# Designing a minibinder against elongation factor 1-beta

A phenylalanine projects from a loop of elongation factor 1-beta, from the TACK group of archaea. Beside it lie strands and another loop with both nonpolar and charged side chains. This site is the target of a 79-residue helical minibinder. All structures and binding outcomes here come from computation, not measurement.

Target sequence: MKDLSVIIMGKMVIRYKIFPIDININLQTIYDEIKQKLAGLAEVGQFKTEPIAFGLSALILDIRVDDNVDIDSIESTIKESKNVSELEVIASTKV

Starting binder: SSLSPEERLEFLEQLFGQLFEEAKKTVDSSEDAEAVENLQTEFKREVEGARNERDFRRVIRKFFRKLIRLARRVQRSLQ

In silico complex, binder last:
Amino acid sequence: MKDLSVIIMGKMVIRYKIFPIDININLQTIYDEIKQKLAGLAEVGQFKTEPIAFGLSALILDIRVDDNVDIDSIESTIKESKNVSELEVIASTKV
Amino acid sequence: SSLSPEERLEFLEQLFGQLFEEAKKTVDSSEDAEAVENLQTEFKREVEGARNERDFRRVIRKFFRKLIRLARRVQRSLQ
């Protein structure tokens, strides 16, 4: 039986700033790991970094998810990476 | 890796030395520069006291986190 009432159009876009745990960590490695772990749960944007200070950079991660997805689950998945030190939400919006 | 434990330590100390020097140049007060200098002194002491790979990794992560937090504060102050 098909129930059209469960076809909900709505996405949430969240931008995270992700900080590595160690000076030697390649941000691309963090990105690839997170993209793999979120496969099937969220769409992950292209690899992007942002300079912070002192020559250090953070990973910028753009996430698109359905409105019904638990954001705490997304953030917990990101923090499961042993290479991630801290996570910051820069922006979130519904689209 | 082709690097011995001693070579890895020296390499990481060099990277941290460069990071501490850049931080001292970037902060805009003598008080903050002194705080970075103190942080570097503590880093050298804890690296010297590390007795195995686990201790060393803990020290690296501890001080990198402190530098990241300082970098975030500096970034926010420029907004």
């Amino acid at each position: 039986m098909k129930d059209l009432s469960v076809i909900i159009m709505g996405k949430m876009v969240i931008r995270y700033k992700i900080f590595p745990i160690d000076i030697n960590i390649n941000l691309q490695t963090i990105y690839d790991e997170i993209k793999q772990k979120l496969a099937g749960l969220a769409e992950v944007g292209q690899f992007k970094t942002e300079p912070i200070a002192f020559g250090l950079s953070a990973l910028i991660l753009d996430i698109r998810v359905d409105d019904n997805v638990d954001i705490d689950s997304i953030e917990s998945t990101i923090k499961e990476s042993k290479n991630v030190s801290e996570l910051e939400v820069i922006a979130s919006t519904k689209v | 890796s082709s690097l011995s434990p001693e070579e890895r330590l020296e390499f990481l100390e060099q990277l941290f030395g460069q990071l501490f020097e850049e931080a001292k140049k970037t902060v805009d007060s003598s008080e903050d520069a002194e705080a970075v200098e103190n942080l570097q002194t503590e880093f050298k002491r804890e690296v010297e006291g590390a007795r195995n790979e686990r201790d060393f990794r803990r020290v690296i992560r501890k001080f990198f986190r402190k530098l990241i937090r300082l970098a975030r504060r500096v970034q926010r102050s420029l907004q």

The binder meets the site with helices 1 and 3. Substitutions always refer to the binder, and each mutant is made from and compared with the incumbent, the best design so far.

## Mutant 1

Helix 1's Leu19 and Ala23 touch target Phe54, with Leu19 also reaching Leu56. Helix 3's Arg72 rests on target Phe19 and forms salt bridges with Glu86 and Glu88. What does L19F + A23V + R72M do?

It is predicted to impair binding severely, and no reliable complex emerges. Crowding near target Phe54 and loss of the salt bridges are both plausible causes.

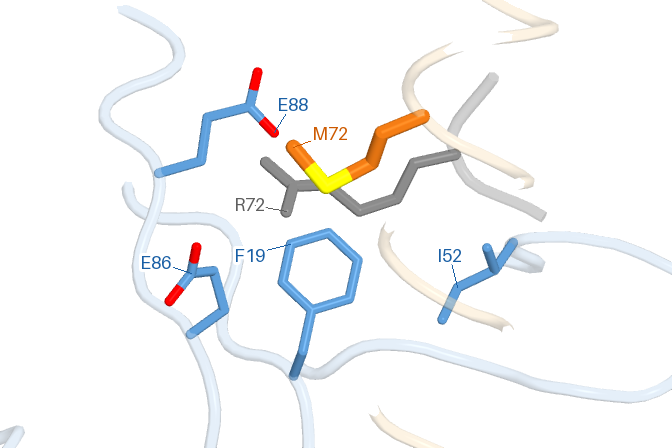
R72M near target Phe19, Glu86 and Glu88, with the old side chain gray, the new one orange and target residues blue. These views use one predicted model apiece and draw its polar contacts as dashes; the text follows the consensus of the predictions, so the two can differ.

## Mutant 2

Binder Leu15 touches target Ile23, binder Glu22 lies against target Phe54, and binder Leu78 has no stable partner. How does L15K + E22A + L78R fare?

It is a better predicted binder and becomes the incumbent. Lys15 keeps the packing and adds a hydrogen bond to target Asn24, Ala22 retains its contact, and Arg78 stays free. The hydrogen bond may help, but no substitution is tested alone.

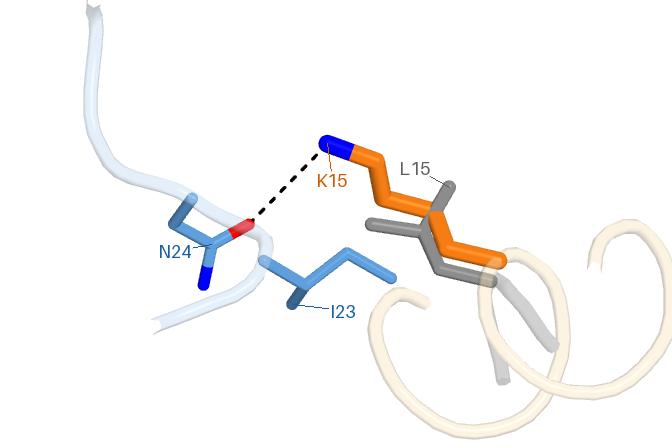
L15K beside target Ile23 and Asn24.

## Mutant 3

Ile68 in helix 3 contacts target Phe19 and Leu56. Does changing to its isomer, I68L, matter?

The substitution is predicted to improve binding and is carried forward. Leu68 touches only target Phe19, so added contacts cannot explain the gain. Leucine may fit better, or help through its stronger preference for helices.

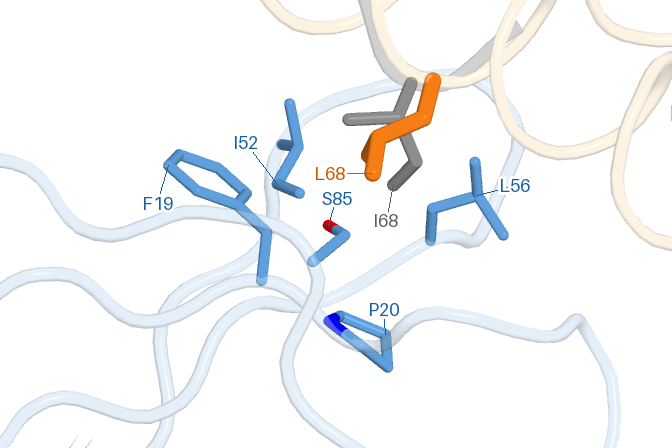
I68L among target Phe19, Ile52 and Leu56.

## Mutant 4

Binder Leu12 touches target Asn24 and Leu68 touches target Phe19. Binder Leu70 and Ala71 meet target Phe54, with Ala71 also against Ala53. What follows from L12P + L68K + L70V + A71V?

This is a far poorer predicted binder, with no trustworthy placement. Proline can disrupt a helix, lysine brings charge to a nonpolar contact, and the valines reshape the packing; any could be responsible.

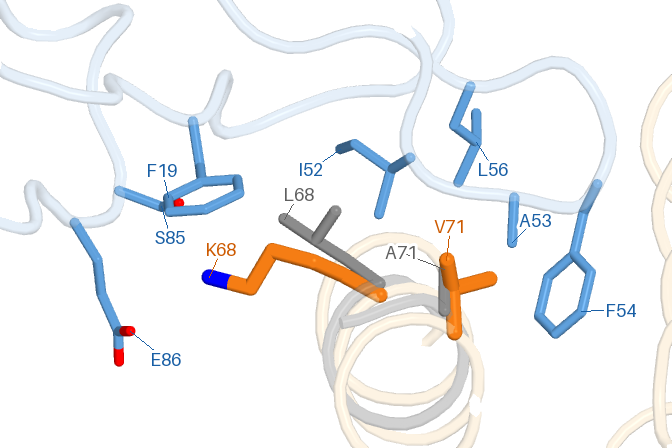
L68K and A71V near target Phe19, Ala53 and Phe54, overlaid on the incumbent's pose.

## Mutant 5

Binder Ala23 offers just a methyl group to target Phe54. What happens with A23F alone?

It is predicted to be highly damaging, and the model cannot dock it confidently. Aromatic rings often pair well, but this spot probably has room for little more than alanine.

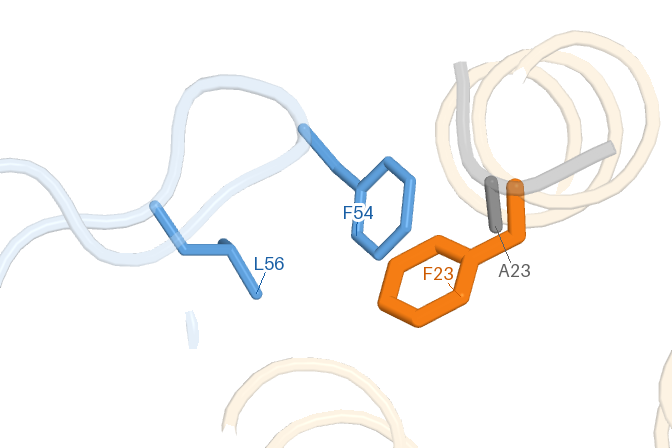
A23F beside target Phe54 and Leu56.

## Mutant 6

The binder's Arg54, in helix 3, makes no lasting target contact. What is the effect of R54A?

It is predicted to be tolerated, with about the same result, so the incumbent stays. Alanine makes no contact either, as expected outside the interface.

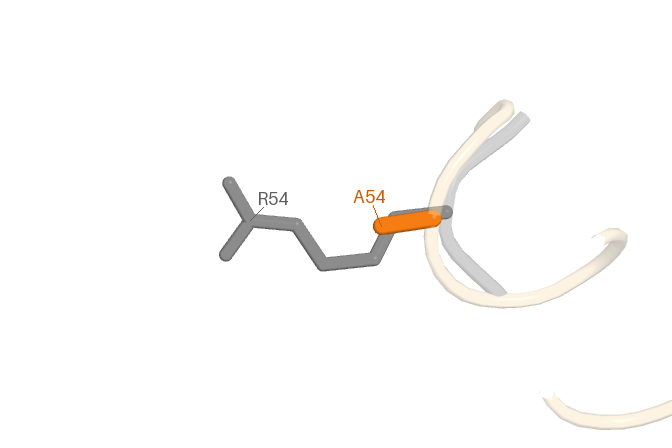
R54A, with no target residue near enough to draw.

## Mutant 7

Binder Phe64 covers target Pro20 through Ile23, plus Leu56. Binder Gln75 hydrogen-bonds to target Lys17, Glu50 and the Pro51 backbone, and touches Ile52. Binder Ala23 meets target Phe54, while Gln79 grazes target Glu50. How does A23M + F64R + Q75F + Q79H compare?

Predicted binding is much worse, and the pose is uncertain. Charge replaces a broadly packed ring, a hydrogen-bonding amide disappears, and position 23 grows, so blame cannot be assigned.

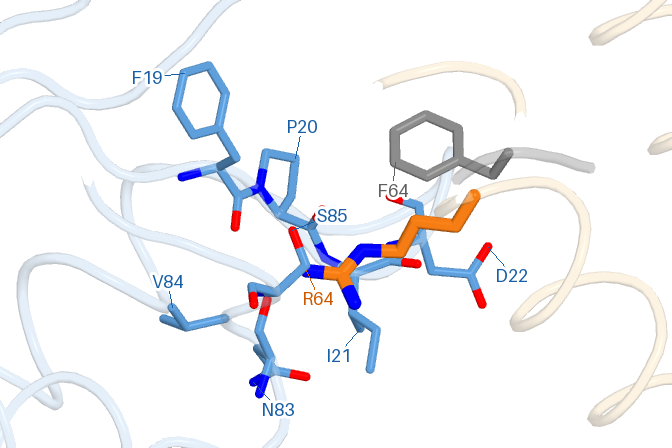
F64R near target Pro20, Ile21 and Asp22, superposed on the incumbent's pose.

## Mutant 8

Binder Leu19 and Thr26 flank target Phe54, binder Phe64 covers the loop around target Ile21, and Arg72 pairs with target Glu86 and Glu88. What comes of L19H + T26N + F64Y + R72M?

The combination is predicted to impair binding greatly. His19 trades packing on target Phe54 for a hydrogen bond to its backbone, while Asn26 and Tyr64 keep their predecessors' contacts. Met72 still touches target Phe19 but cannot form salt bridges, and binder Val74 loses target Ala53. Lost charge pairing and added polarity are likely costs.

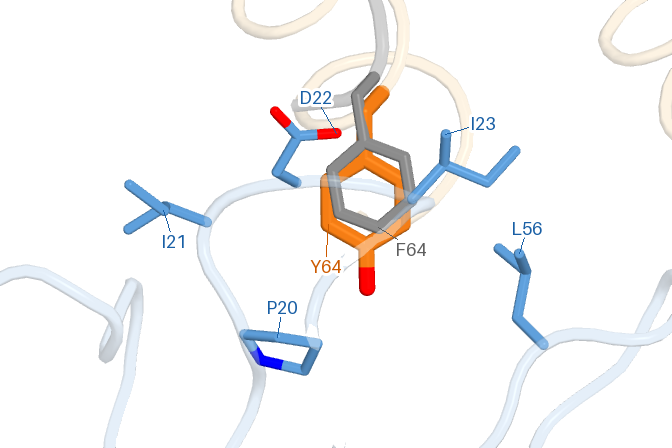
F64Y against target Pro20, Ile21, Asp22, Ile23 and Leu56.

## Mutant 9

Binder Phe16 touches target Ile23, binder Ala23 and Leu70 touch target Phe54, and Gln79 brushes target Glu50. What about F16W + A23N + L70I + Q79L?

The mutant is a much poorer predicted binder. Trp16, Asn23 and Ile70 keep those partners, and Leu79 has none. Binder Val27 and Leu67 gain contact with target Phe54 as Leu19 and Thr26 lose it, and Arg61 loses a salt bridge to target Asp22. The larger Asn23 may force this rearrangement.

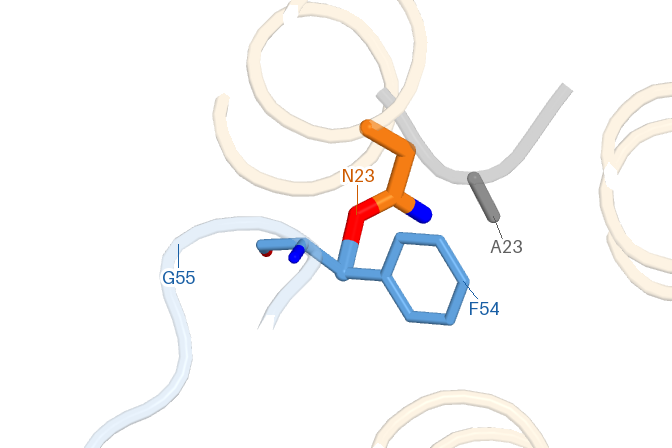
A23N beside target Phe54 and Gly55.

## Mutant 10

Binder Lys15 and Phe16 lie against target Ile23. In helix 3, Arg65 now lacks a steady partner and Leu67 only skims target Phe54. How does K15M + F16M + R65K + L67M perform?

It is predicted to be advantageous and becomes the incumbent. Both helix 1 methionines touch target Ile23, Met15 also reaches Asn24, Met67 settles against Phe54, and Lys65 grazes Ile21. Binder Leu19 gains target Ile23, and Val27 gains target Phe54. Flexible nonpolar chains probably mould well to these loops, though the credit belongs to the set.

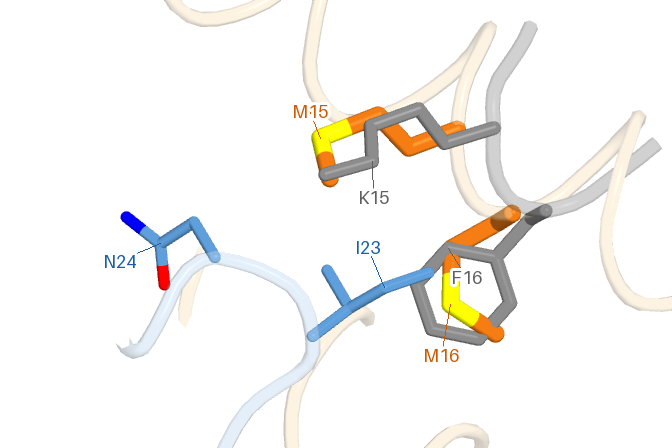
K15M and F16M beside target Ile23 and Asn24.

## Mutant 11

Binder Arg61 touches target Ile21 and pairs with Asp22, next to the patch under binder Phe64. Ala23 meets target Phe54, and Gln75 bonds to target Lys17 and Glu50. What does A23L + R61K + F64H + Q75V do?

Predicted binding falls steeply, leaving no credible pose. Lysine preserves the charge, so likelier causes are leucine's bulk, histidine's polarity and valine's lack of side-chain hydrogen bonding.

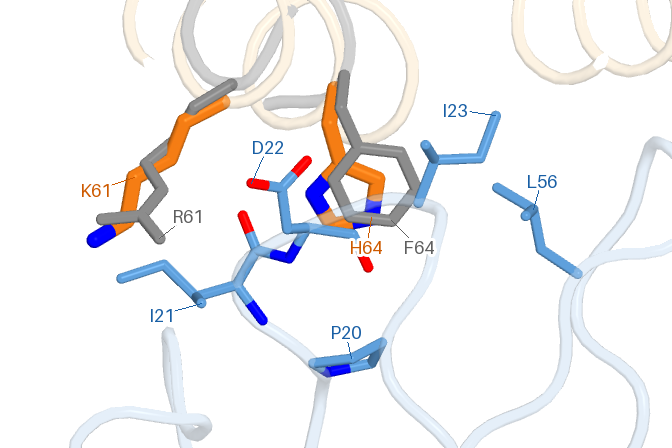
F64H and R61K near target Ile21, Asp22 and Ile23, laid over the incumbent's pose.

## Mutant 12

Binder Arg61 pairs with target Asp22, Arg72 with target Glu86 and Glu88, and Gln75 links target Lys17 and Glu50. How does R61G + R72F + Q75K turn out?

It is predicted to be very damaging. Gly61 hardly reaches the target, and Phe72 keeps only the packing on target Phe19. Lys75 gains a salt bridge to target Glu50 but sits near the like-charged Lys17. The new pair apparently cannot offset that repulsion and the lost arginine bridges.

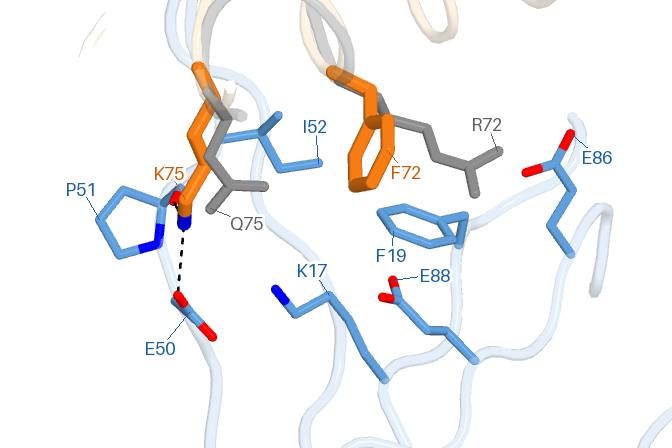
Q75K and R72F near target Lys17, Phe19, Glu50, Glu86 and Glu88.

## Mutant 13

Binder Met15 touches target Ile23 and Asn24, Thr26 touches target Phe54, and Phe64 spans target Pro20 through Ile23. What results from M15F + T26L + F64Y?

This is a far poorer predicted binder that cannot be placed reliably. Each side chain grows, suggesting crowding. Tyr64 retains its contacts in mutant 8, so its own role is unclear.

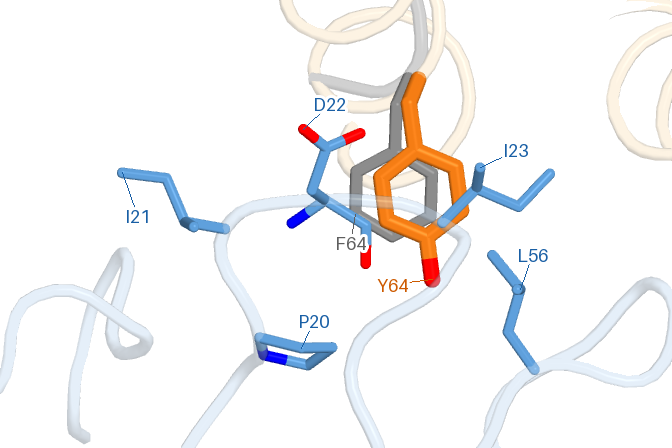
F64Y near target Pro20, Ile21 and Ile23, superposed on the incumbent's pose.

## Mutant 14

Binder Leu12 touches target Asn24, Phe64 and, faintly, Lys65 meet target Ile21, and Gln75 bonds to target Lys17 and Glu50. What is the effect of L12M + F64R + K65A + Q75M?

It is predicted to impair binding sharply. The binder shifts, and none of the new residues holds a stable contact. Its Met15 loses target Asn24, while Met16 and Leu19 lose target Ile23. Removing both Phe64 and Gln75 plausibly unmoors helix 3.

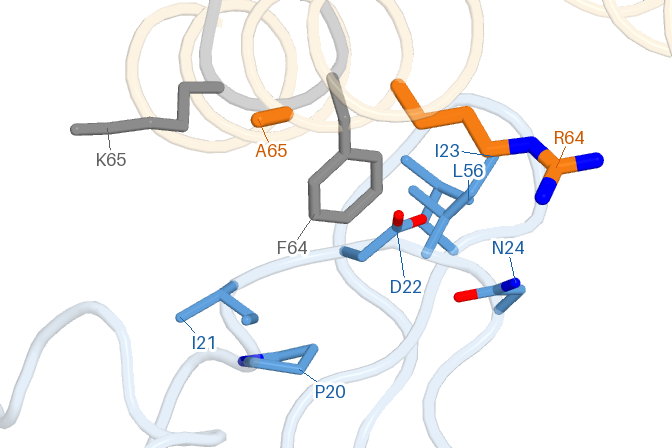
F64R and K65A near target Pro20, Ile21 and Asp22.

## Mutant 15

Binder Ala22 touches target Phe54. What does a negative charge, A22D, do here?

The change is predicted to be neutral and is not kept. The aspartate still touches the ring. Glutamate does so too in the starting design, suggesting an edge position where charge can face water.

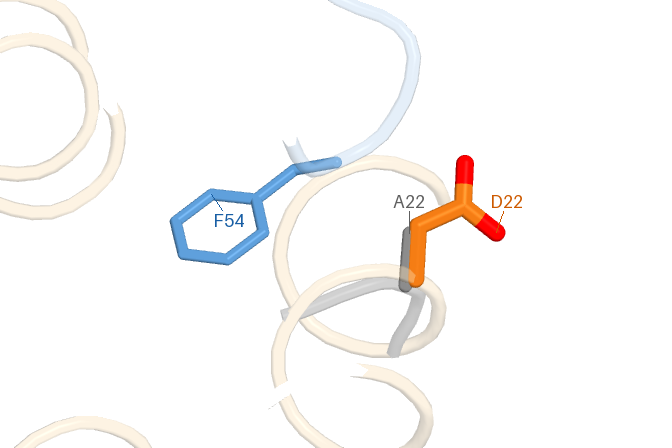
A22D beside target Phe54.

## Mutant 16

Binder Ala23 touches target Phe54, Arg61 engages target Ile21 and Asp22, and Gln79 is now free. How does A23P + R61Q + Q79I fare?

It is a much poorer predicted binder. Pro23 keeps its contact, Gln61 loses the salt bridge, and Ile79 stays free. Binder Gln14 and Gln18 engage the target as Leu12, Met15 and Met16 lose contacts, suggesting that proline distorts or turns helix 1.

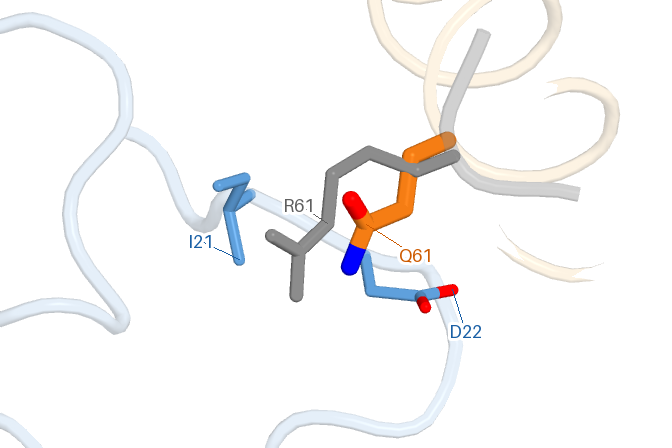
R61Q near target Ile21 and Asp22.

## Mutant 17

Binder Met15 touches target Ile23 and Asn24, which binder Arg57 also grazes. Val27, in a binder loop, meets target Phe54, and Gln75 bonds to target Lys17 and Glu50. What follows from M15Y + V27Y + R57S + Q75F?

Predicted binding is greatly impaired, with no dependable complex. The added rings may not fit, and Phe75 cannot reproduce glutamine's hydrogen bonds.

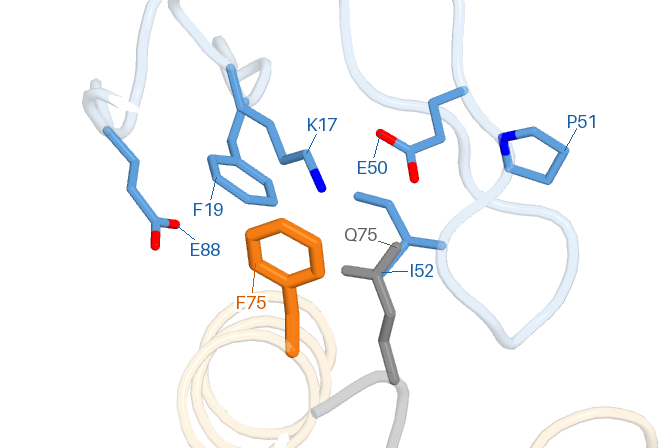
Q75F among target Lys17, Glu50, Pro51 and Ile52.

## Mutant 18

Binder Ala23 sits against target Phe54. What happens with A23E alone?

The substitution is predicted to be severely damaging and yields no convincing pose. Glutamate and phenylalanine differ chemically, yet each fails here alone, pointing to size as the shared problem. Burying charge may add to it.

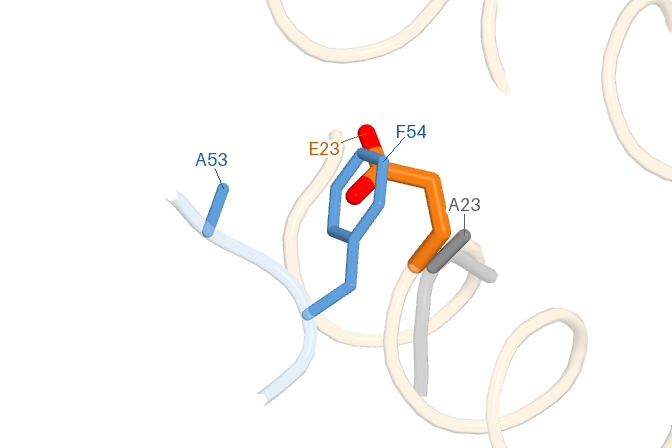
A23E near target Ala53 and Phe54, overlaid on the incumbent's pose.

## Mutant 19

Binder Met16 touches target Ile23, Ala23 touches target Phe54, Arg61 pairs with target Asp22, and Gln75 links target Lys17 and Glu50. How does M16F + A23R + R61Y + Q75N compare?

It is a far poorer predicted binder, and its placement is unresolved. Earlier incumbents accommodate Phe16, so suspicion falls on the bulky Arg23, the lost salt bridge and asparagine's shorter reach.

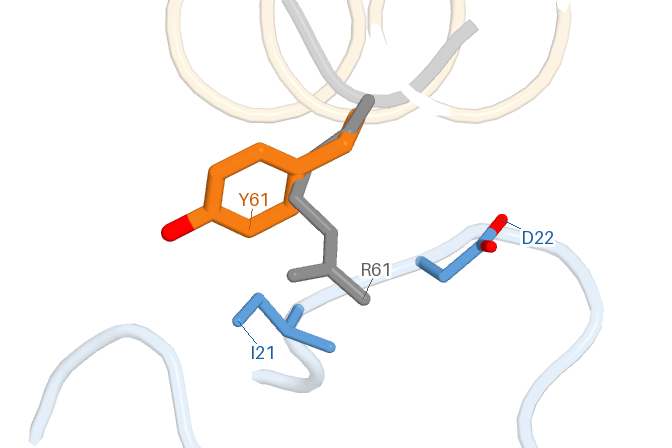
R61Y near target Ile21 and Asp22.

## The resulting design

Mutant 10 is the overall best, a far better predicted binder than the start, with a confidently modelled interface. Relative to the start it carries L15M + F16M + E22A + R65K + L67M + I68L + L78R.

Final binder: SSLSPEERLEFLEQMMGQLFEAAKKTVDSSEDAEAVENLQTEFKREVEGARNERDFRRVIRKFFKKMLRLARRVQRSRQ

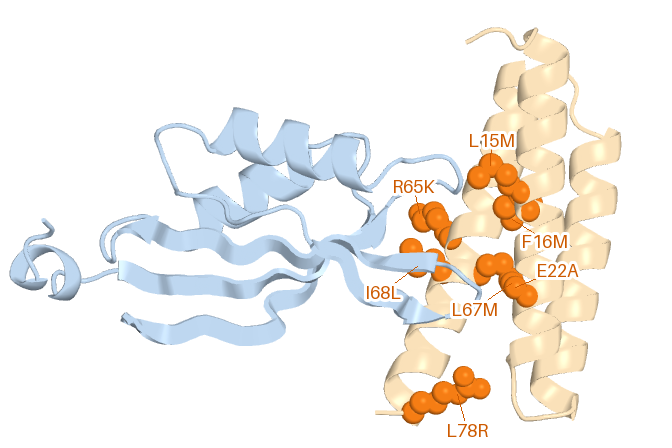
The whole final complex, with the target pale blue, the binder pale orange and side chains that differ from the start as orange spheres.

## What this target wants

The predictions favor a close, largely nonpolar cradle for target Phe54, built from binder Leu19, Ala23, Thr26, Val27, Met67, Leu70, Ala71 and Val74. The clearest preference is alanine at position 23: every mutant replacing it does far worse. Neighbouring position 22 accepts a negative charge.

They also favor leucine over isoleucine at binder position 68, against target Phe19. Around target Ile23, the best design uses flexible Met15 and Met16 alongside the ring of Phe64.

For the charged residues, the favored pattern is binder Arg61 facing target Asp22, Arg72 facing target Glu86 and Glu88, and neutral Gln75 between target Lys17 and Glu50. Positions 61, 64, 72 and 75 change only in combinations, so their individual importance is inferred.

The predictions argue against crowding target Phe54, placing proline in helix 1, putting charge on the nonpolar contacts at binder positions 64 and 68, and giving up the salt bridges and hydrogen bonds of helix 3.